The target is a bacterial GTP-binding protein, possibly a single domain of it: MSKYPDNIVFNYEDNEFDAYKKEYPTSTTSQKFSIDVIDKSLPHECIKHFETQIKELQQTYKKIKEEYEWTELIYKSDYRFKPDVGSIYHLYQKKDKTNFLSIIEPDSWNQNYIGSFRLLSFGKWKKV

The starting antibody Fv, with VH and VL each numbered sequentially: VH: QVQLQESGAEVMKPGASVKISCKATGYLVEDYAVEWVKQRPGHGLEWIGEIFLDRGKIYYNEKFKGKATFTADTSSNTAYMQLSSLTSEDSAVYYCARNKEALDYWGQGTTLTVSS VL: DIELTQSPATLSVTPGDSVSLSCRASQSTDNPVHWYQQKSHESPRLLIKYNKILESGIPSRFSGSGSGTDFTLSINSVETEDFGMYFCQQDHNHRLTFGGGTKLEIK

Predicted structure:
């Protein structure tokens, strides 16, 4: 069975499977790291500076986690062609809950559309 | 131009083995799955199996396990199917085809005659 | 395996007639069938993908309809070049099967 990233929403007309399934950790040490655990003896502008850096790291981590989860999902899917770097492909779900990757646009047929993805350098996939 | 060129017709004796080639032109053979299909006179099309080099996947129709073996040579851009322990039931036309969301290009067919 | 039953086995028509060829799957498939034409002494040629998407270079008189387990290939105003065998094909769990074919012949 294919796993969807935590932030994926299943919008199939058949409503046979909700893709919003939590299969990965939703938090890490970086997400647990908050300003409340930092010594509050520091000046306010110093604390705000560290809070901003922590938030930037959290956003970067989230972005990396999403890209990893999409990438894993694509490579677990069924396809019979080698994707080209820079090209866009479309991911669909079959009624048996397995996923397949296709060059066919979602408007060209009646398949359970998950999303469209671009193959990037290093073999990773970005949702477009 | 995409083209699949199969090896020429074969006449074989029962018990022998034969290797049919399928040379791709206009694309890299490893970039798409190759399907192998059998067609006997008066019969329809029968799927033998599939090889997809990019993902290292090979699937055989259970009926042809032990009969058919798929290989490929990326340096010559050629897929192969070997048929072993030939019988008169193996007399047929054999096709290779590229699978790009359907079998969009087919070889010209290889006629195999197994004389008993 | 999913069996594909094509009917009729033979269809005799006059050029200009419109025809429908049936393909029935033994069970529901996630993807619709593909359609191929095979003329005498030739390799099959892809006509329609997923029972709806016309392959490049195929005349618009060919179309697919139906869903679920029942699929239809329609030829609007048959031309002399259309005579031959027609096969449907499905792919389920990496196992491809073909229908038995419909022979379209001149009346």
């Amino acid at each position: 069975m294919s796993k969807y990233p935590d932030n994926i929403v299943f919008n199939y007309e058949d409503n046979e499977f909700d893709a919003y399934k939590k299969e990965y950790p939703t938090s890490t040490t970086s997400q647990k790291f908050s300003i409340d655990v930092i010594d509050k003896s520091l000046p306010h502008e110093c604390i705000k500076h560290f809070e901003t850096q922590i938030k930037e790291l959290q956003q970067t981590y989230k972005k990396i986690k999403e890209e990893y989860e999409w990438t894993e999902l694509i490579y677990k899917s069924d396809y019979r062609f080698k994707p080209d770097v820079g090209s866009i492909y479309h991911l669909y779900q079959k009624k048996d809950k397995t996923n397949f990757l296709s060059i066919i646009e979602p408007d060209s047929w009646n398949q359970n559309y998950i999303g469209s993805f671009r193959l990037l350098s290093f073999g990773k996939w970005k949702k477009v | 131009q995409v083209q699949l060129q199969e090896s020429g017709a074969e006449v074989m004796k029962p018990g022998a083995s034969v290797k049919i080639s399928c040379k791709a032109t206009g694309y890299l053979v490893e970039d798409y799955a190759v399907e192998w299909v059998k067609q006997r006179p008066g019969h329809g099309l029968e799927w033998i199996g599939e090889i997809f080099l990019d993902r290292g996947k090979i699937y055989y129709n259970e009926k042809f396990k032990g009969k058919a073996t798929f290989t490929a040579d990326t340096s010559s851009n050629t897929a192969y199917m070997q048929l072993s322990s030939l019988t008169s039931e193996d007399s047929a036309v054999y096709y290779c085809a590229r699978n790009k969301e359907a079998l969009d290009y087919w070889g010209q067919g290889t006629t195999l005659t197994v004389s008993s | 395996d999913i069996e594909l039953t094509q009917s009729p086995a033979t269809l005799s028509v006059t050029p200009g007639d419109s025809v429908s060829l049936s393909c029935r799957a033994s069970q529901s498939t996630d993807n619709p069938v593909h359609w191929y034409q095979q003329k005498s002494h030739e390799s099959p040629r892809l006509l329609i993908k997923y029972n709806k998407i016309l392959e490049s270079g195929i005349p618009s008189r060919f179309s697919g309809s139906g869903s679920g387990t029942d699929f239809t290939l329609s030829i609007n105003s048959v031309e002399t070049e259309d005579f031959g065998m027609y096969f449907c094909q499905q792919d389920h769990n990496h196992r491809l099967t073909f229908g038995g074919g419909t022979k379209l012949e001149i009346k």

All structures and binding effects described here are computed predictions rather than measurements.

What is your best estimate of how VL S28→A + VL D30→N + VL D91→Q affects binding relative to the starting design?

Result: It weakens binding greatly, by this estimate. No reliable pose emerges, so the new contacts are unknown. Originally, S28 and D30 in CDR-L1 sit by target K95 and K94, while D91 in CDR-L3 forms a salt bridge with target R80. Losing that charge pair is a plausible cause. The starting design remains the current lead.

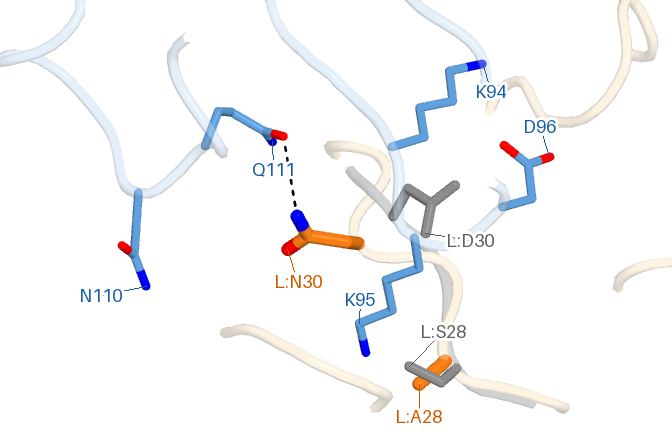
VL D30→N + VL S28→A near target K94, K95 and D96, with old side chains gray, new ones orange and target residues blue. Here and below, any dashes link polar atoms that lie close in one sampled model; only those that persist from model to model count as bonds in the text.

How would you characterise the impact of VH Y32→Q + VH R55→V + VL S28→W + VL H94→K on the bound state?

Result: The modelled complex is strongly destabilised, and its pose is uncertain. In the current lead, VH Y32 rests against target F81, VH R55 hydrogen-bonds to the backbone of target Y75 and S77, and VL H94 hydrogen-bonds to target D78 and R80. Valine cannot supply such side-chain bonds, and lysine may repel R80, but no cause is isolated.

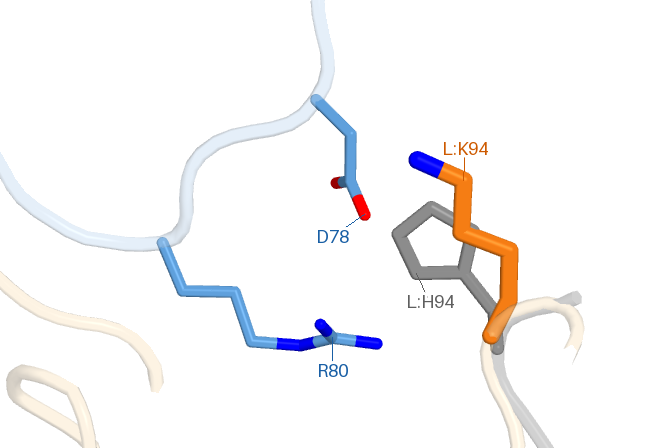
VL H94→K beside target D78 and R80.

True or false: compared with the current lead, VH D31→E + VH F52→L + VL S28→Y + VL K52→I changes binding very little.

Result: True, as predicted. VH E31 keeps the backbone hydrogen bond to target K82, which needs no particular side chain. VH L52 still meets target R80 but misses F81, while VL Y28 and I52 pick up contact with target K95 and W109. Gains and losses may cancel, and the current lead stays.

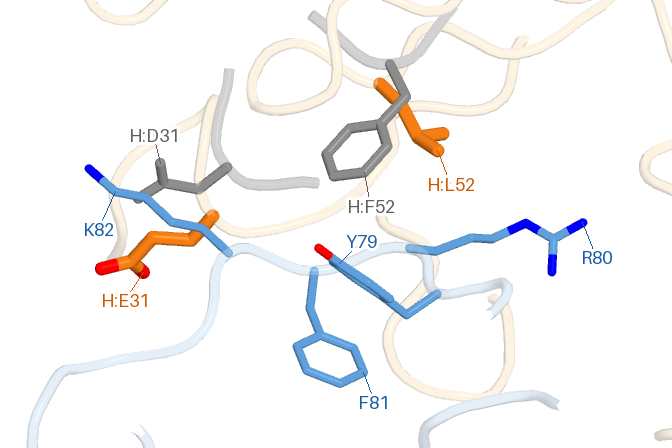
VH D31→E + VH F52→L beside target Y79, R80, F81 and K82.

Does VH Y32→F + VH A33→P + VL Y50→W + VL L96→I enhance binding?

Result: No, it reduces predicted binding. The new aromatics keep their partners, target F81 for VH F32 and target I104 and W109 for VL W50, and VL 96 still only grazes target R80. Proline, however, lacks an amide hydrogen, and the backbone bond from VH 33 to R80 disappears. So do the bonds from VH R55 to target Y75 and S77, suggesting a disturbance beyond CDR-H1.

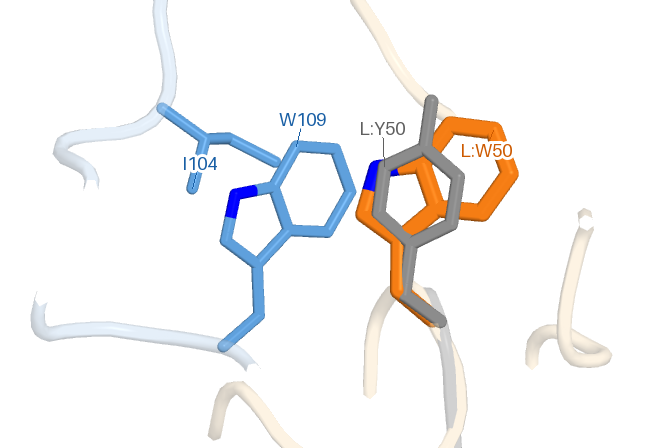
VL Y50→W beside target I104 and W109.

Would you estimate that VL D30→Y + VL K52→R strengthens, weakens or preserves binding?

Result: It weakens binding, by this estimate. VL Y30 keeps contact with target K94, removes a negative charge near target D96 and adds a hydrogen bond to target Q111. VL R52, in CDR-L2, bonds to the backbone of target S108, which lysine only brushed. These apparently helpful contacts do not explain the decline.

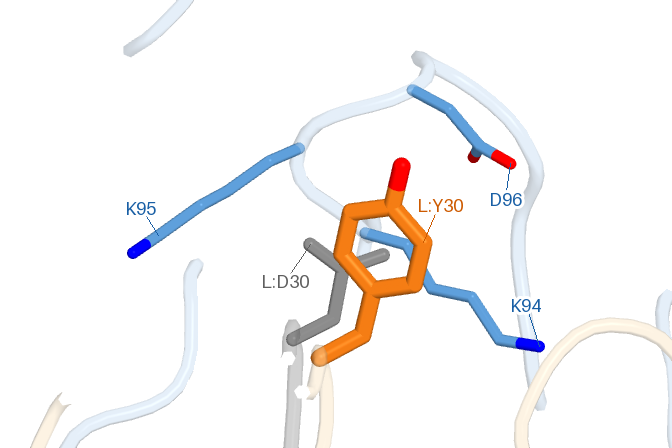
VL D30→Y near target K94, K95 and D96.

What does VL D30→K + VL N31→R + VL Y50→F + VL D91→G do to the bound state?

Result: It is predicted to be heavily destabilised, with no dependable pose. The changes put positive charges near target K94, replace the asparagine that bonds to target Q111 and remove the acid paired with target R80. Both designs that remove VL D91 fare very poorly, which implicates its salt bridge, though other changes accompany it each time.

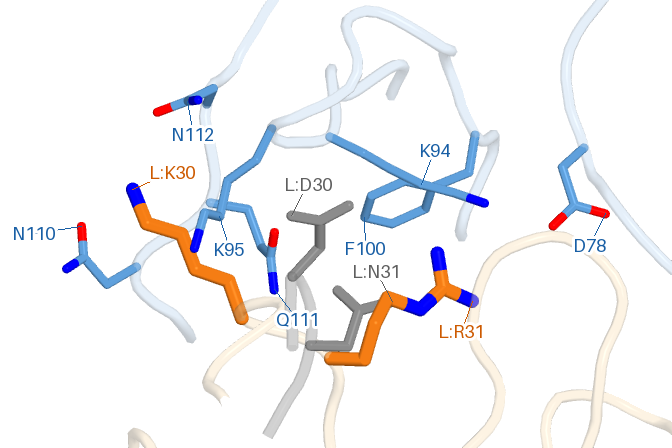
VL D30→K + VL N31→R near target K94, K95, F100 and Q111.

True or false: VH F52→N + VH E101→D leaves binding close to that of the current lead.

Result: False; predicted binding deteriorates. In CDR-H2, the ring of F52 lies against target R80 and F81, whereas asparagine hardly reaches the surface. In CDR-H3, the shorter D101 keeps the hydrogen bond to target S102 but loses the one to the I103 backbone. VL H94 also stops bonding to target D78 and R80. Either change could be responsible.

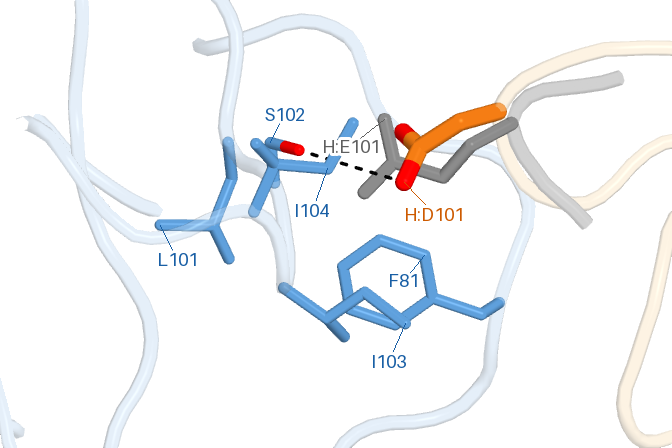
VH E101→D beside target S102, I103 and I104.

Does the VH V34→T + VH K100→Q + VL N31→L design bind more strongly?

Result: Yes, predicted binding is enhanced. VL L31 trades a hydrogen bond to target Q111 for packing against F100, W109 and Q111, a partly aromatic patch that should suit leucine. VH Q100 settles against target F81, whereas lysine only skimmed I103. VH 34 makes no lasting contact either way. Better packing probably helps, and all three changes carry forward as the current lead.

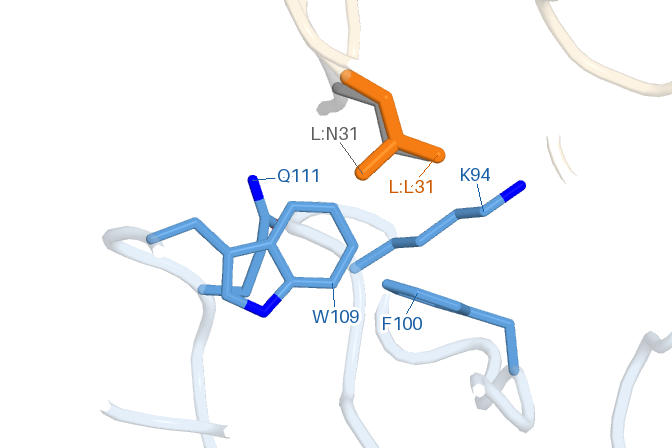
VL N31→L beside target K94, F100, W109 and Q111.

By your estimate, is binding stronger, weaker or the same with VH N99→Y + VH E101→L?

Result: Much weaker, by this estimate. VH Y99 touches target R80, as asparagine did. VH L101 lies against target I103 and I104 but cannot make glutamate's hydrogen bonds to S102 and the I103 backbone. This strand edge seems to need a polar partner, although the bulkier tyrosine may also contribute.

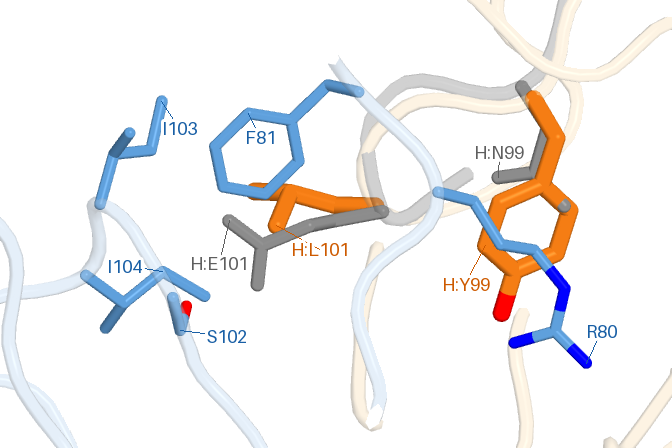
VH E101→L + VH N99→Y near target R80, F81, S102, I103 and I104.

How does VH D31→N + VH D54→Y + VH E101→D + VH L103→M affect the bound state?

Result: The modelled complex is stabilised. VH N31 preserves the backbone bond to target K82, and VH Y54 extends its position's packing from K82 to target Y79. VH M103 has no persistent target contact, but the unchanged VH E35 gains a salt bridge to target R80. VH D101 again bonds to target S102 but not I103, so the shorter acid is compatible with a gain without necessarily causing it. This design becomes the current lead.

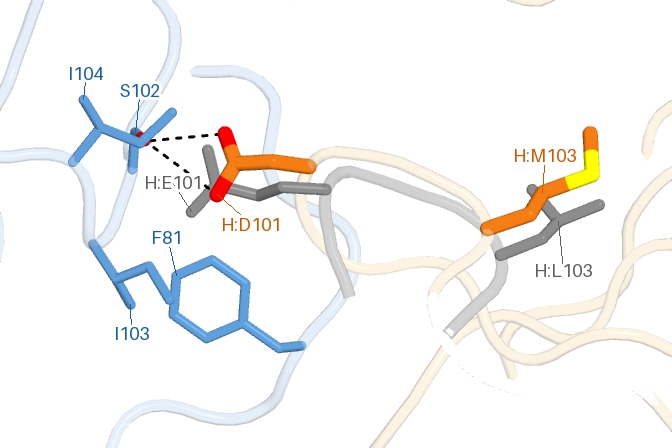
VH E101→D + VH L103→M near target F81, S102, I103 and I104.

True or false: VH Y32→K + VH E35→G + VL L31→E + VL Y50→F makes little difference relative to the current lead.

Result: False; computed binding worsens. VH K32 and VL F50 retain their neighbours, but VH G35 forfeits the salt bridge to target R80. VL E31 leaves target F100 to pair with K94, and VL D30 pairs with target K95. These new salt bridges apparently fail to offset the losses at R80 and F100.

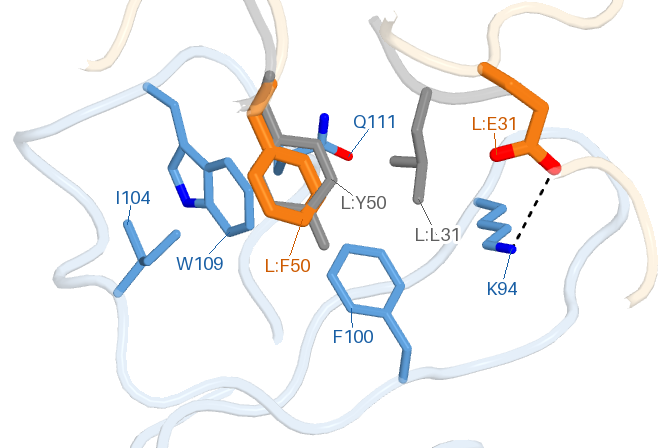
VL Y50→F + VL L31→E near target K94, F100, I104 and W109.

Does VH E50→R + VL Y50→W enhance binding?

Result: No, predicted binding falls sharply. VL W50 still covers target I104 and W109. In CDR-H2, however, R50 replaces a salt bridge to target R80 with a like charge, and VH E35 and N99 lose their hold on R80 too. Repulsion is the likeliest explanation, though tryptophan is never tested alone.

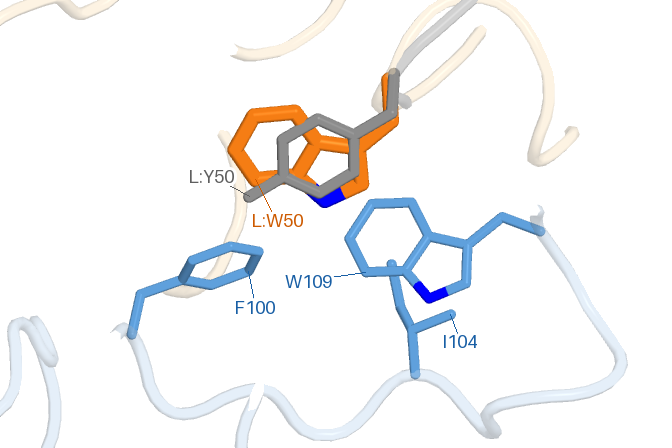
VL Y50→W beside target F100, I104 and W109.

What effect on binding would you estimate for VH D101→E + VH D104→E?

Result: Strengthening, by this estimate. With its extra methylene, VH E101 regains the bond to the target I103 backbone, keeps the one to S102 and lies along S102, I103 and I104. VH 104 has no stable target contact before or after, so the longer reach at 101 is the more probable reason. Both changes enter the current lead.

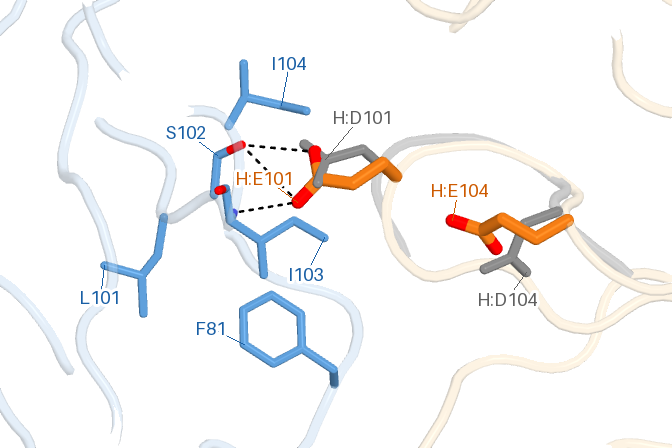
VH D101→E + VH D104→E near target S102, I103 and I104.

How would you describe the bound state after VH A33→W + VH E50→Y?

Result: It is destabilised in the prediction. VH W33 retains the backbone bond to target R80, but VH Y50 loses glutamate's salt bridge and makes no consistent contact. VH E35 and VL H94 also lose their bonds to R80. Despite a new hydrogen bond from VH E101, the two large rings seem a poor substitute for charge pairing.

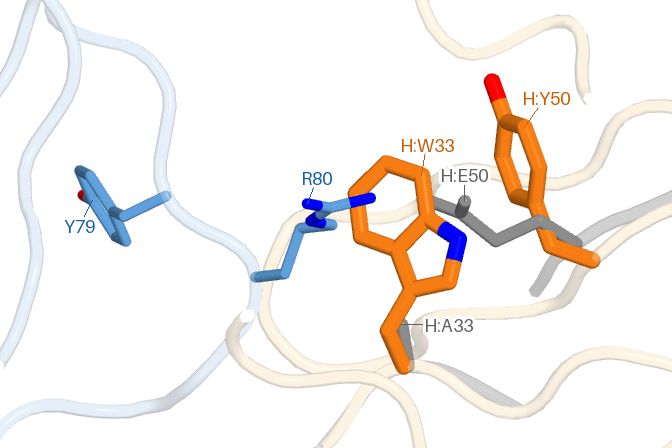
VH A33→W + VH E50→Y beside target Y79 and R80.

True or false: compared with the current lead, VH Y32→R + VH F52→M + VL N93→Q hardly alters binding.

Result: False; predicted binding declines. VH R32 still touches target F81, but VH M52 reaches only R80, and VH E50 and VL H94 no longer pack against that arginine. VL 93 remains marginal near target D96. Removing both rings beside F81 may be the cost, since leucine at VH 52 is tolerated in a design that keeps Y32.

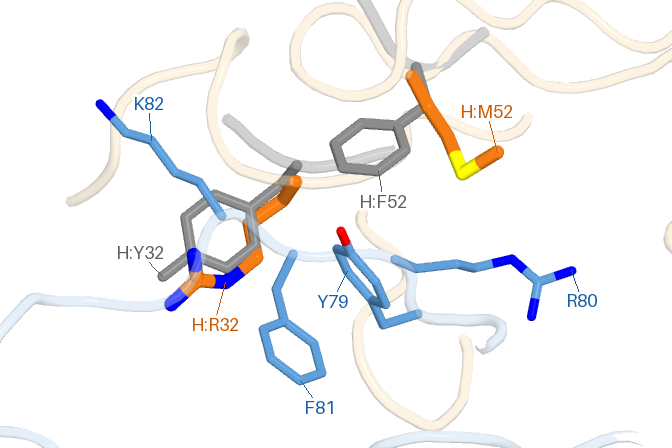
VH F52→M + VH Y32→R beside target Y79, R80, F81 and K82.

The best design overall carries VH D31→N + VH V34→T + VH D54→Y + VH K100→Q + VH L103→M + VH D104→E + VL N31→L, with VH 101 back at glutamate. It has a confidently modelled interface and is predicted to bind far better than the start.

Its sequence is: VH: QVQLQESGAEVMKPGASVKISCKATGYLVENYATEWVKQRPGHGLEWIGEIFLYRGKIYYNEKFKGKATFTADTSSNTAYMQLSSLTSEDSAVYYCARNQEAMEYWGQGTTLTVSS VL: DIELTQSPATLSVTPGDSVSLSCRASQSTDLPVHWYQQKSHESPRLLIKYNKILESGIPSRFSGSGSGTDFTLSINSVETEDFGMYFCQQDHNHRLTFGGGTKLEIK

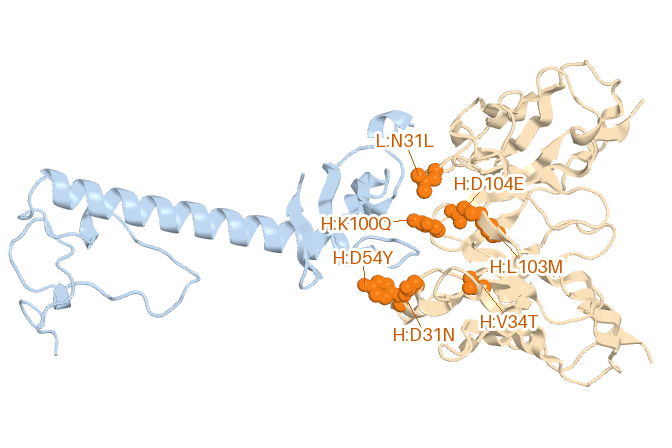
The whole final complex, with the target pale blue, the binder pale orange and side chains that differ from the start as orange spheres.

The predictions favor a binder built around target R80, with acids at VH 35, VH 50 and VL 91, a hydrogen-bonding histidine at VL 94 and a free backbone amide at VH 33. Along the same target loop, they favor aromatics at VH 32 and 52 and glutamine at VH 100 against F81, tyrosine at VH 54 against K82, and arginine at VH 55 reaching the backbone of Y75 and S77.

Target S102 and I103 appear best served by glutamate at VH 101, while the patch of F100, I104 and W109 suits leucine at VL 31 and tyrosine at VL 50. Since every design combines changes, these preferences are inferences. The predictions argue against removing or reversing the negative charges around R80, placing proline at VH 33, making VH 101 nonpolar, and trading central contacts for salt bridges to target K94 and K95.